An antibody Fv against a SAM domain-containing protein

The binder covers a mostly helical surface near the N-terminus of a SAM domain-containing protein from Eumetazoa. Two helices and the loop between them present a patch of methionine, isoleucine and alanine, bordered by charged and polar side chains.

Target sequence: MASSGSDMSFWIGFFKEAGIPAGDAANYAVTFSDNRITRSMLLDLNKEYLNDMGITILGDVIAILKHSKTVFNQVPE

Starting heavy and light variable domains: VH: EVQLLESGGDLIQPGGSLRLSCAASGVTLSNYAMSWVRQAPGKGLEWVSIIILADYILYADSVKGRFTISRDNSKNTLYLQMHSLRAEDTAVYYCAREPSSTEEGVWGKGTTVTVSS VL: DIVMTQSPSFLSASVGDRVTITCRASQGINYYLAWYQQKPGKAPKLLIQATSTLQSGVPSRFSGSGSGTEFTLTISSLQPEDFATYYCQQDSGNSYTFGQGTKVEIK

Every structure and binding effect here comes from calculation, and none has been measured. Numbering runs sequentially along each chain, without an antibody numbering scheme. Binder residues are marked heavy or light, and unmarked residues belong to the target. Each variant is built on, and compared with, the best design so far, called the working design.

The first variant combines heavy Met34→Leu, heavy Thr102→Arg, light Ile29→Thr and light Asp91→Glu, and computed binding goes up. In CDR-H3, heavy Thr102 hydrogen-bonds to Asn27, whereas the longer arginine lies against it. Light 91 contacts Pro21 with either acid, heavy 34 and light 29 make no lasting target contact, and heavy Ile52 loses touch with Lys16. The gain cannot be assigned to any one substitution, and all four enter the working design.

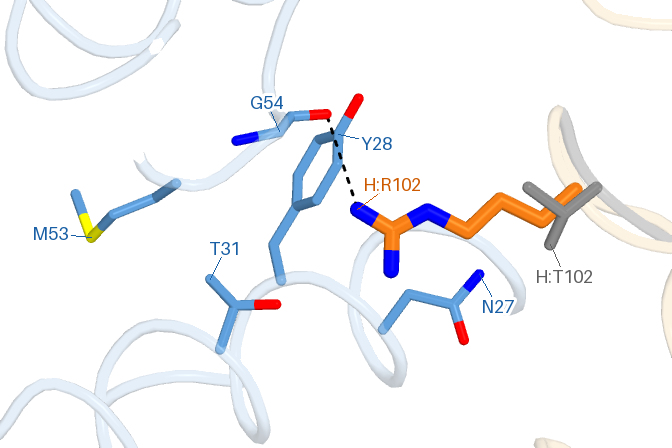
Heavy Thr102→Arg near Asn27, Tyr28 and Thr31, with the old side chain gray, the new one orange and target residues blue. Dashes in these pictures mark polar contacts in a single prediction; a bond that most other predictions lack is treated as absent in the text.

Light Gly93→Val, in CDR-L3, is expected to enhance affinity. The glycine backbone hydrogen-bonds to Lys16. With valine, neighboring light Ser92 takes over that bond, while the new side chain rests against Lys16 and Glu17. The benefit probably comes from adding packing without giving up the polar contact. Valine is kept.

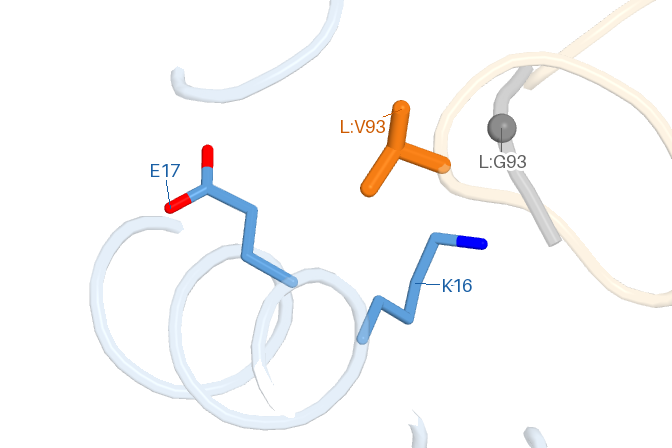
Light Gly93→Val beside Lys16 and Glu17.

The calculation favors heavy Tyr32→Ser, in CDR-H1. The tyrosine has no persistent target contact and the serine only grazes Ala26, so the contacts do not explain the gain. Serine joins the working design.

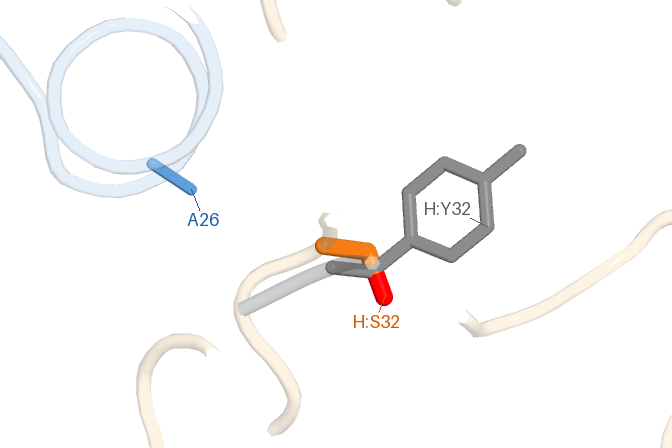
Heavy Tyr32→Ser near Ala26.

With heavy Ser100→Asp, computed binding goes down. This CDR-H3 serine sits against Gly23 and Asp24 and hydrogen-bonds to Asn27. Aspartate keeps these contacts but brings its negative charge close to Asp24, and heavy Arg102 comes away from Asn27. Repulsion plausibly contributes, and the serine stays.

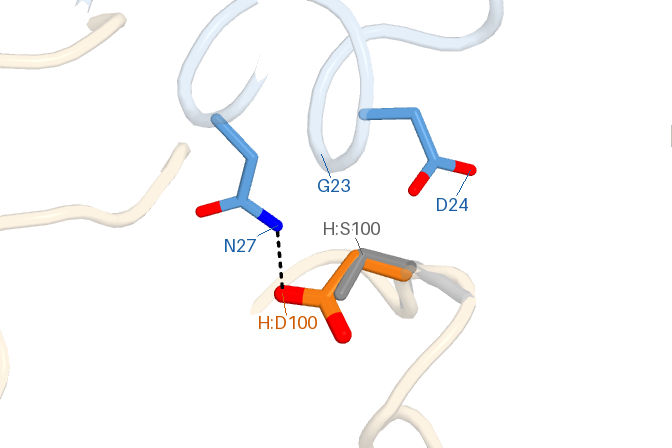
Heavy Ser100→Asp with Gly23, Asp24 and Asn27.

Heavy Leu53→Val is expected to reduce affinity sharply. From CDR-H2, the leucine covers the hydrophobic patch of Met8, Ile12, Ala26 and Val30. Valine touches the same residues and heavy Ala54 picks up Met8, but heavy Ile52 loses Ala22. The shorter, β-branched side chain may fill the space less well and unsettle its neighbor. Leucine remains.

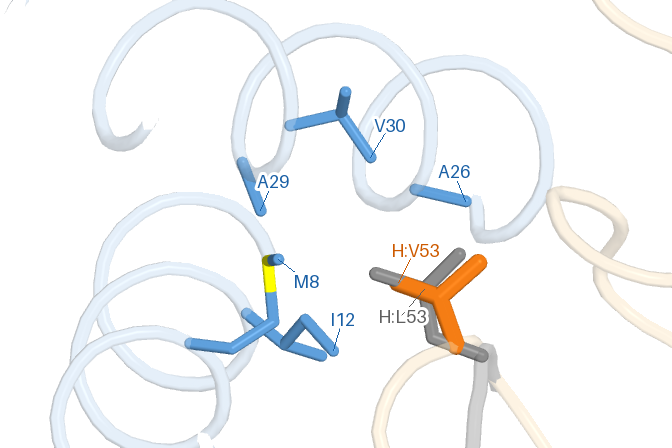
Heavy Leu53→Val against Met8, Ile12, Ala26 and Val30.

Next door, heavy Ile52→Val is strongly disfavored by the calculation. Isoleucine nestles against Ile12, Ala22 and Ala26, but the valine variant yields no reliable binding arrangement, so its contacts cannot be read. A close fit against the small alanines may depend on the missing carbon, though that is uncertain. Isoleucine is retained.

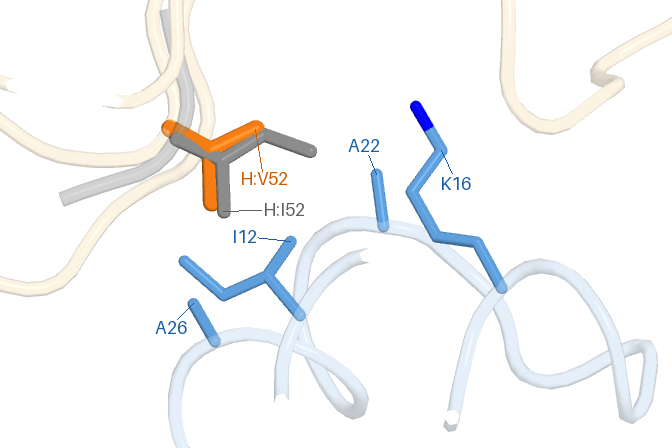
Heavy Ile52→Val near Ile12, Ala22 and Ala26.

When heavy Ile50→Thr, heavy Ile52→Leu, heavy Leu53→Thr and light Asn30→Asp are combined, computed binding goes down steeply. Heavy Leu52 trades Ala26 for Lys16, and heavy Thr53 holds only Ile12. Heavy 50 and light 30 lose faint contacts with Ala22 and Gly19, respectively, while heavy Glu98 settles against Ala22. Uncovering the hydrophobic patch is a likely cost, although the substitutions cannot be separated. None is kept.

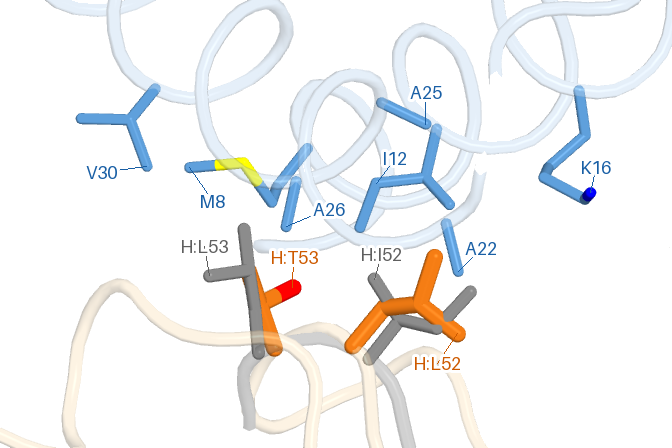
Heavy Ile52→Leu and Leu53→Thr facing Met8, Ile12, Lys16, Ala22, Ala26 and Val30.

Light Val93→Tyr is disfavored by the calculation. In the working design the valine now leans on Glu17, whereas tyrosine lies against Lys16 instead. A compact side chain seems to suit this edge of the site better than a large ring, and valine stays.

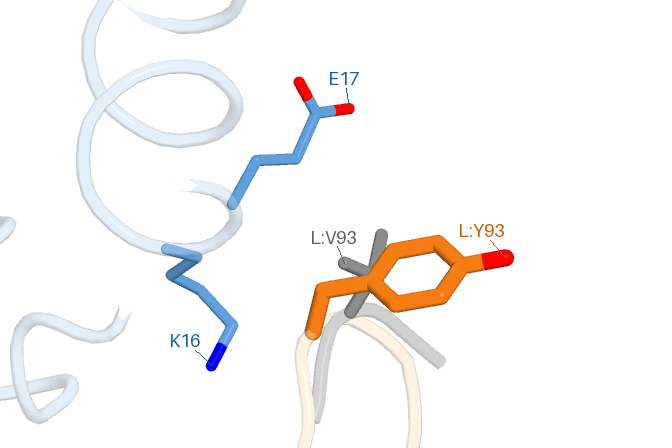
Light Val93→Tyr beside Lys16 and Glu17.

The reversion light Val93→Gly is expected to reduce affinity. The backbone hydrogen bond to Lys16 passes from light Ser92 back to the glycine, and the Glu17 contact disappears. Neither glycine nor tyrosine packs against Glu17, which suggests that this contact is part of the advantage of valine. The working design is unchanged.

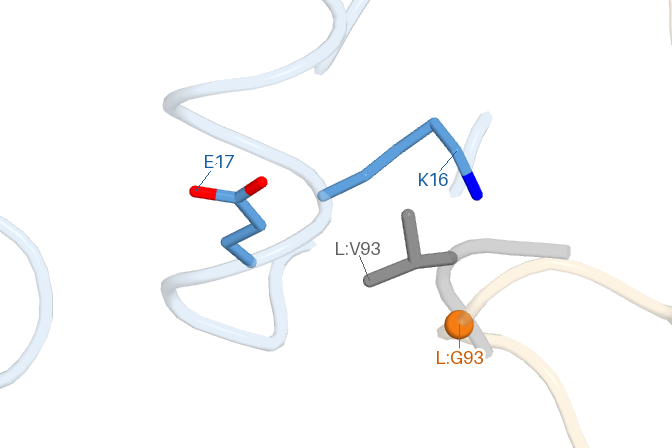
Light Val93→Gly beside Lys16 and Glu17.

Computed binding goes down with heavy Ser100→Tyr. The ring touches Gly23, Asp24 and Asn27, but the hydrogen bond to Asn27 is gone, as is the contact between heavy Arg102 and Asn27. Since tyrosine is neutral, charge cannot be the only constraint here, and size may matter too. Serine is retained.

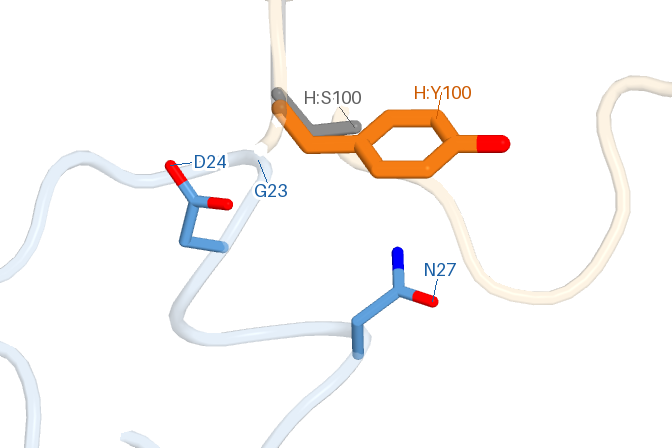
Heavy Ser100→Tyr with Gly23, Asp24 and Asn27.

The calculation disfavors light Tyr96→Arg. This CDR-L3 tyrosine hydrogen-bonds to Lys16 and packs against Ala22, while arginine loses the bond and merely brushes the alanine. Light Glu91 gains a salt bridge to Lys16 and packing with Ala22, apparently too little to compensate. Tyrosine, which serves both a polar and a nonpolar partner, stays.

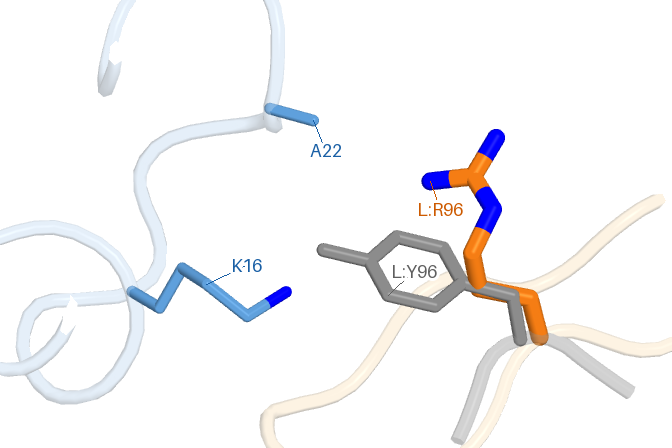
Light Tyr96→Arg near Lys16 and Ala22.

A variant with heavy Leu53→Asp, heavy Tyr56→Lys, light Ser92→Arg and light Tyr96→Glu is expected to reduce affinity. Heavy Asp53 gives up Ala26 and Val30. Heavy Tyr56 stretches along Ser9, Ile12, Gly13 and Lys16, but lysine reaches only Ile12. Light Glu96 has no stable contact, while light Arg92 preserves the backbone bond to Lys16. Heavy Ile52 gains Lys16, and light Tyr31 gains Gly19. Replacing broad packing surfaces with charges probably hurts, though no single substitution can be blamed, and the set is dropped.

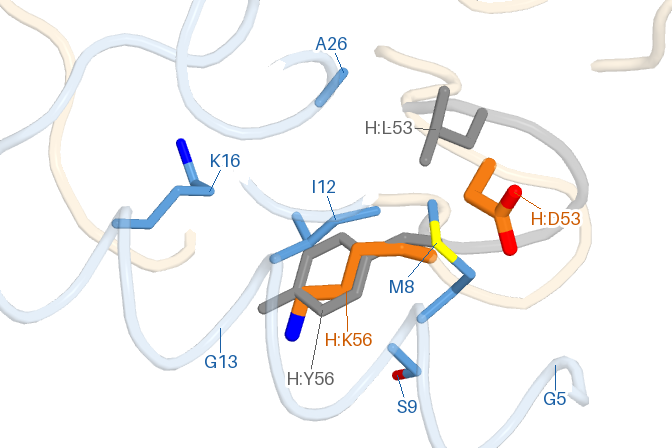
Heavy Leu53→Asp and Tyr56→Lys near Met8, Ser9, Ile12, Gly13, Lys16 and Ala26.

Together, heavy Ile50→Phe, heavy Tyr56→Leu, heavy Arg102→Tyr and light Tyr32→Phe send computed binding far down. Heavy Leu56 loses Ser9 and Gly13, and heavy Tyr102 leaves Asn27 to hydrogen-bond to the backbone of Gly54. Light Phe32 keeps Pro21, but both heavy 50 and light Tyr96 lose Ala22. Heavy Asp55 moves onto Met8 and Ser9, and heavy Ile52 onto Lys16. The interface appears to shift in several places, leaving the cause unresolved. None of these is carried forward.

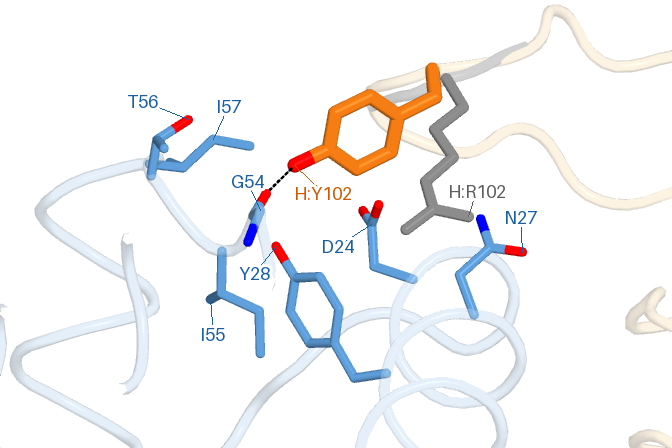
Heavy Arg102→Tyr near Asp24, Asn27, Tyr28 and Gly54.

Heavy Glu98→Leu, in CDR-H3, is disfavored by the calculation. Glutamate only skims Ala22 and Gly23, and leucine only Ala22. So small a difference in contacts does not account for the result. Glutamate stays.

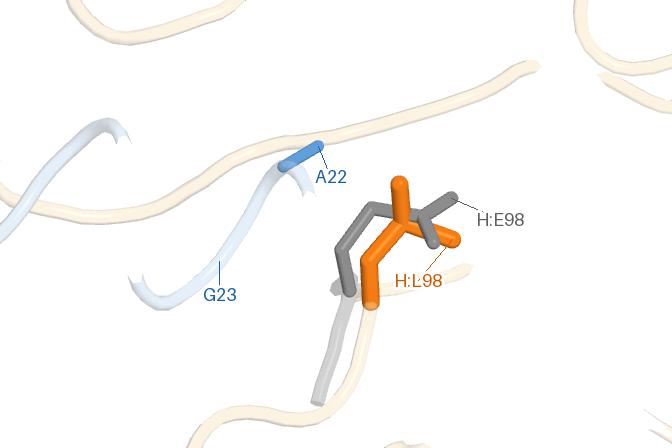
Heavy Glu98→Leu near Ala22 and Gly23.

For heavy Ser100→His, computed binding goes down. Histidine keeps the contacts with Gly23 and Asp24, and both packs against and hydrogen-bonds to Asn27. Yet heavy Arg102 again loses Asn27, as it does with aspartate and tyrosine. The common thread may be that larger side chains crowd this part of CDR-H3. Serine remains.

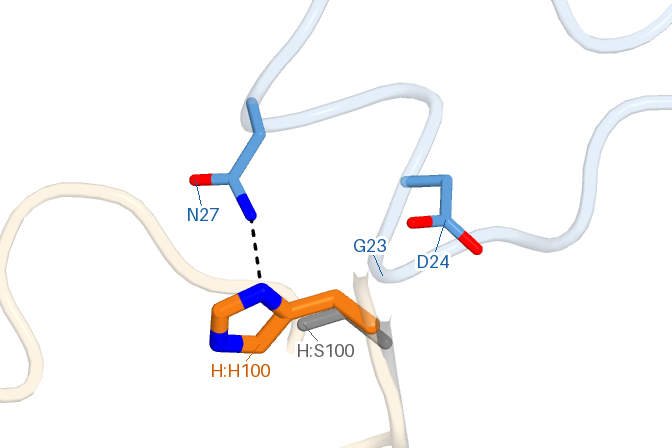
Heavy Ser100→His with Gly23, Asp24 and Asn27.

Heavy Tyr56→Met is expected to reduce affinity. Methionine holds Ile12 and Lys16 but lets go of Ser9 and Gly13, while heavy Asp55 gains Met8, Ile12 and a backbone hydrogen bond to Ser9. Glycine leaves a flat spot on a helix, which a ring plausibly covers better than a flexible chain; lysine and leucine miss it too. Tyrosine is kept.

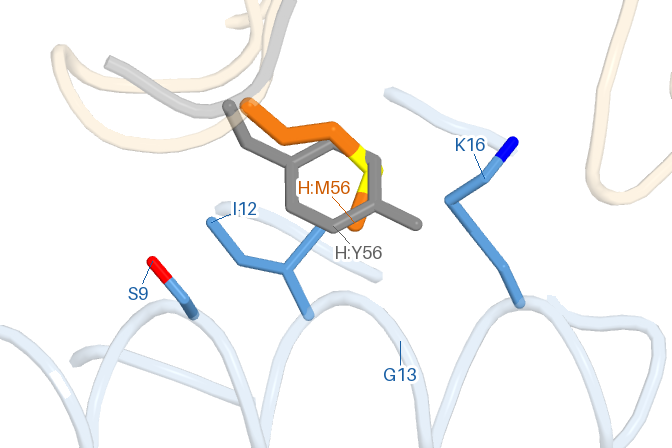
Heavy Tyr56→Met along Ser9, Ile12, Gly13 and Lys16.

With heavy Arg102→Gln, computed binding is essentially unchanged. Glutamine only just reaches Asn27, where arginine packs against it. Neither that packing nor the positive charge appears essential, so the lost heavy Arg102 contact in the heavy 100 variants may be a sign of crowding more than the cause of their decline. Arginine stays.

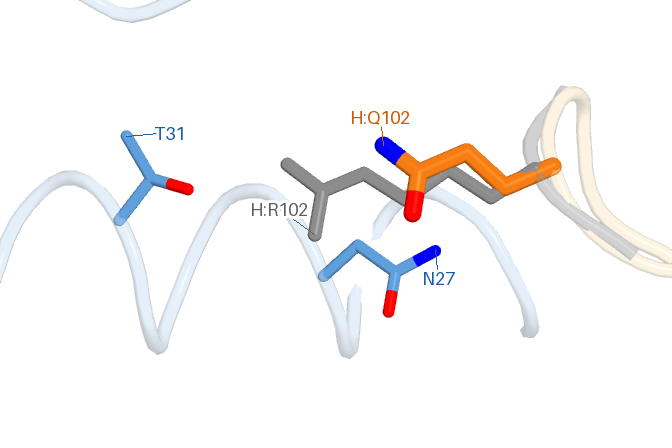
Heavy Arg102→Gln near Asn27 and Thr31.

The best design overall carries heavy Tyr32→Ser, Met34→Leu and Thr102→Arg, with light Ile29→Thr, Asp91→Glu and Gly93→Val. It is predicted to bind far better than the starting design, with moderate confidence in the modelled interface.

Final sequences: VH: EVQLLESGGDLIQPGGSLRLSCAASGVTLSNSALSWVRQAPGKGLEWVSIIILADYILYADSVKGRFTISRDNSKNTLYLQMHSLRAEDTAVYYCAREPSSREEGVWGKGTTVTVSS VL: DIVMTQSPSFLSASVGDRVTITCRASQGTNYYLAWYQQKPGKAPKLLIQATSTLQSGVPSRFSGSGSGTEFTLTISSLQPEDFATYYCQQESVNSYTFGQGTKVEIK

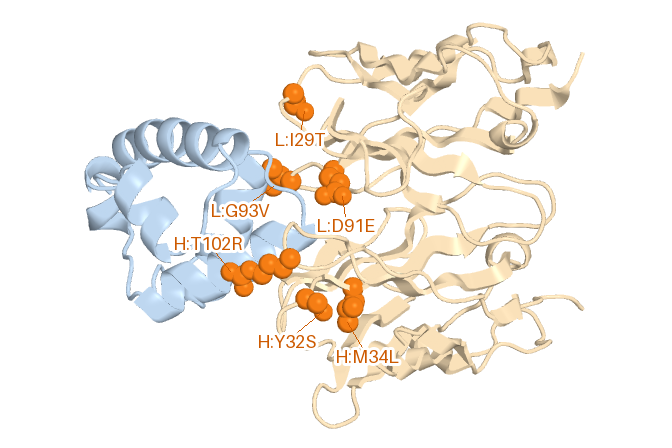
The final complex, with the target pale blue, the binder pale orange and side chains that differ from the start as orange spheres.

Against this target, the predictions favor closely fitted hydrophobic side chains from CDR-H2: heavy Ile52 on Ile12, Ala22 and Ala26, and heavy Leu53 on Met8, Ile12, Ala26 and Val30. Beside them, they favor the ring of heavy Tyr56 along the helix from Ser9 to Lys16. In the light chain, they prefer Tyr96 bridging the target's Lys16 and Ala22, and a compact Val93 against its Glu17, with the light Ser92 backbone bonded to Lys16. Near Asp24 and Asn27 they prefer a small, polar serine at heavy 100, while heavy 102 accepts arginine or glutamine. Heavy Ser32 and Glu98 are also favored, for unclear reasons. The heavy Ser101 hydrogen bonds to Asp24 and the packing of light Tyr32 and Glu91 against Pro21 complete much of the modelled interface, though none is tested alone.

The calculations argue most strongly against shortening heavy 52 or 53, even to valine. They also discourage giving up the tyrosines at heavy 56 and light 96, placing an acid or a ring at heavy 100, and using either glycine or a bulky ring at light 93.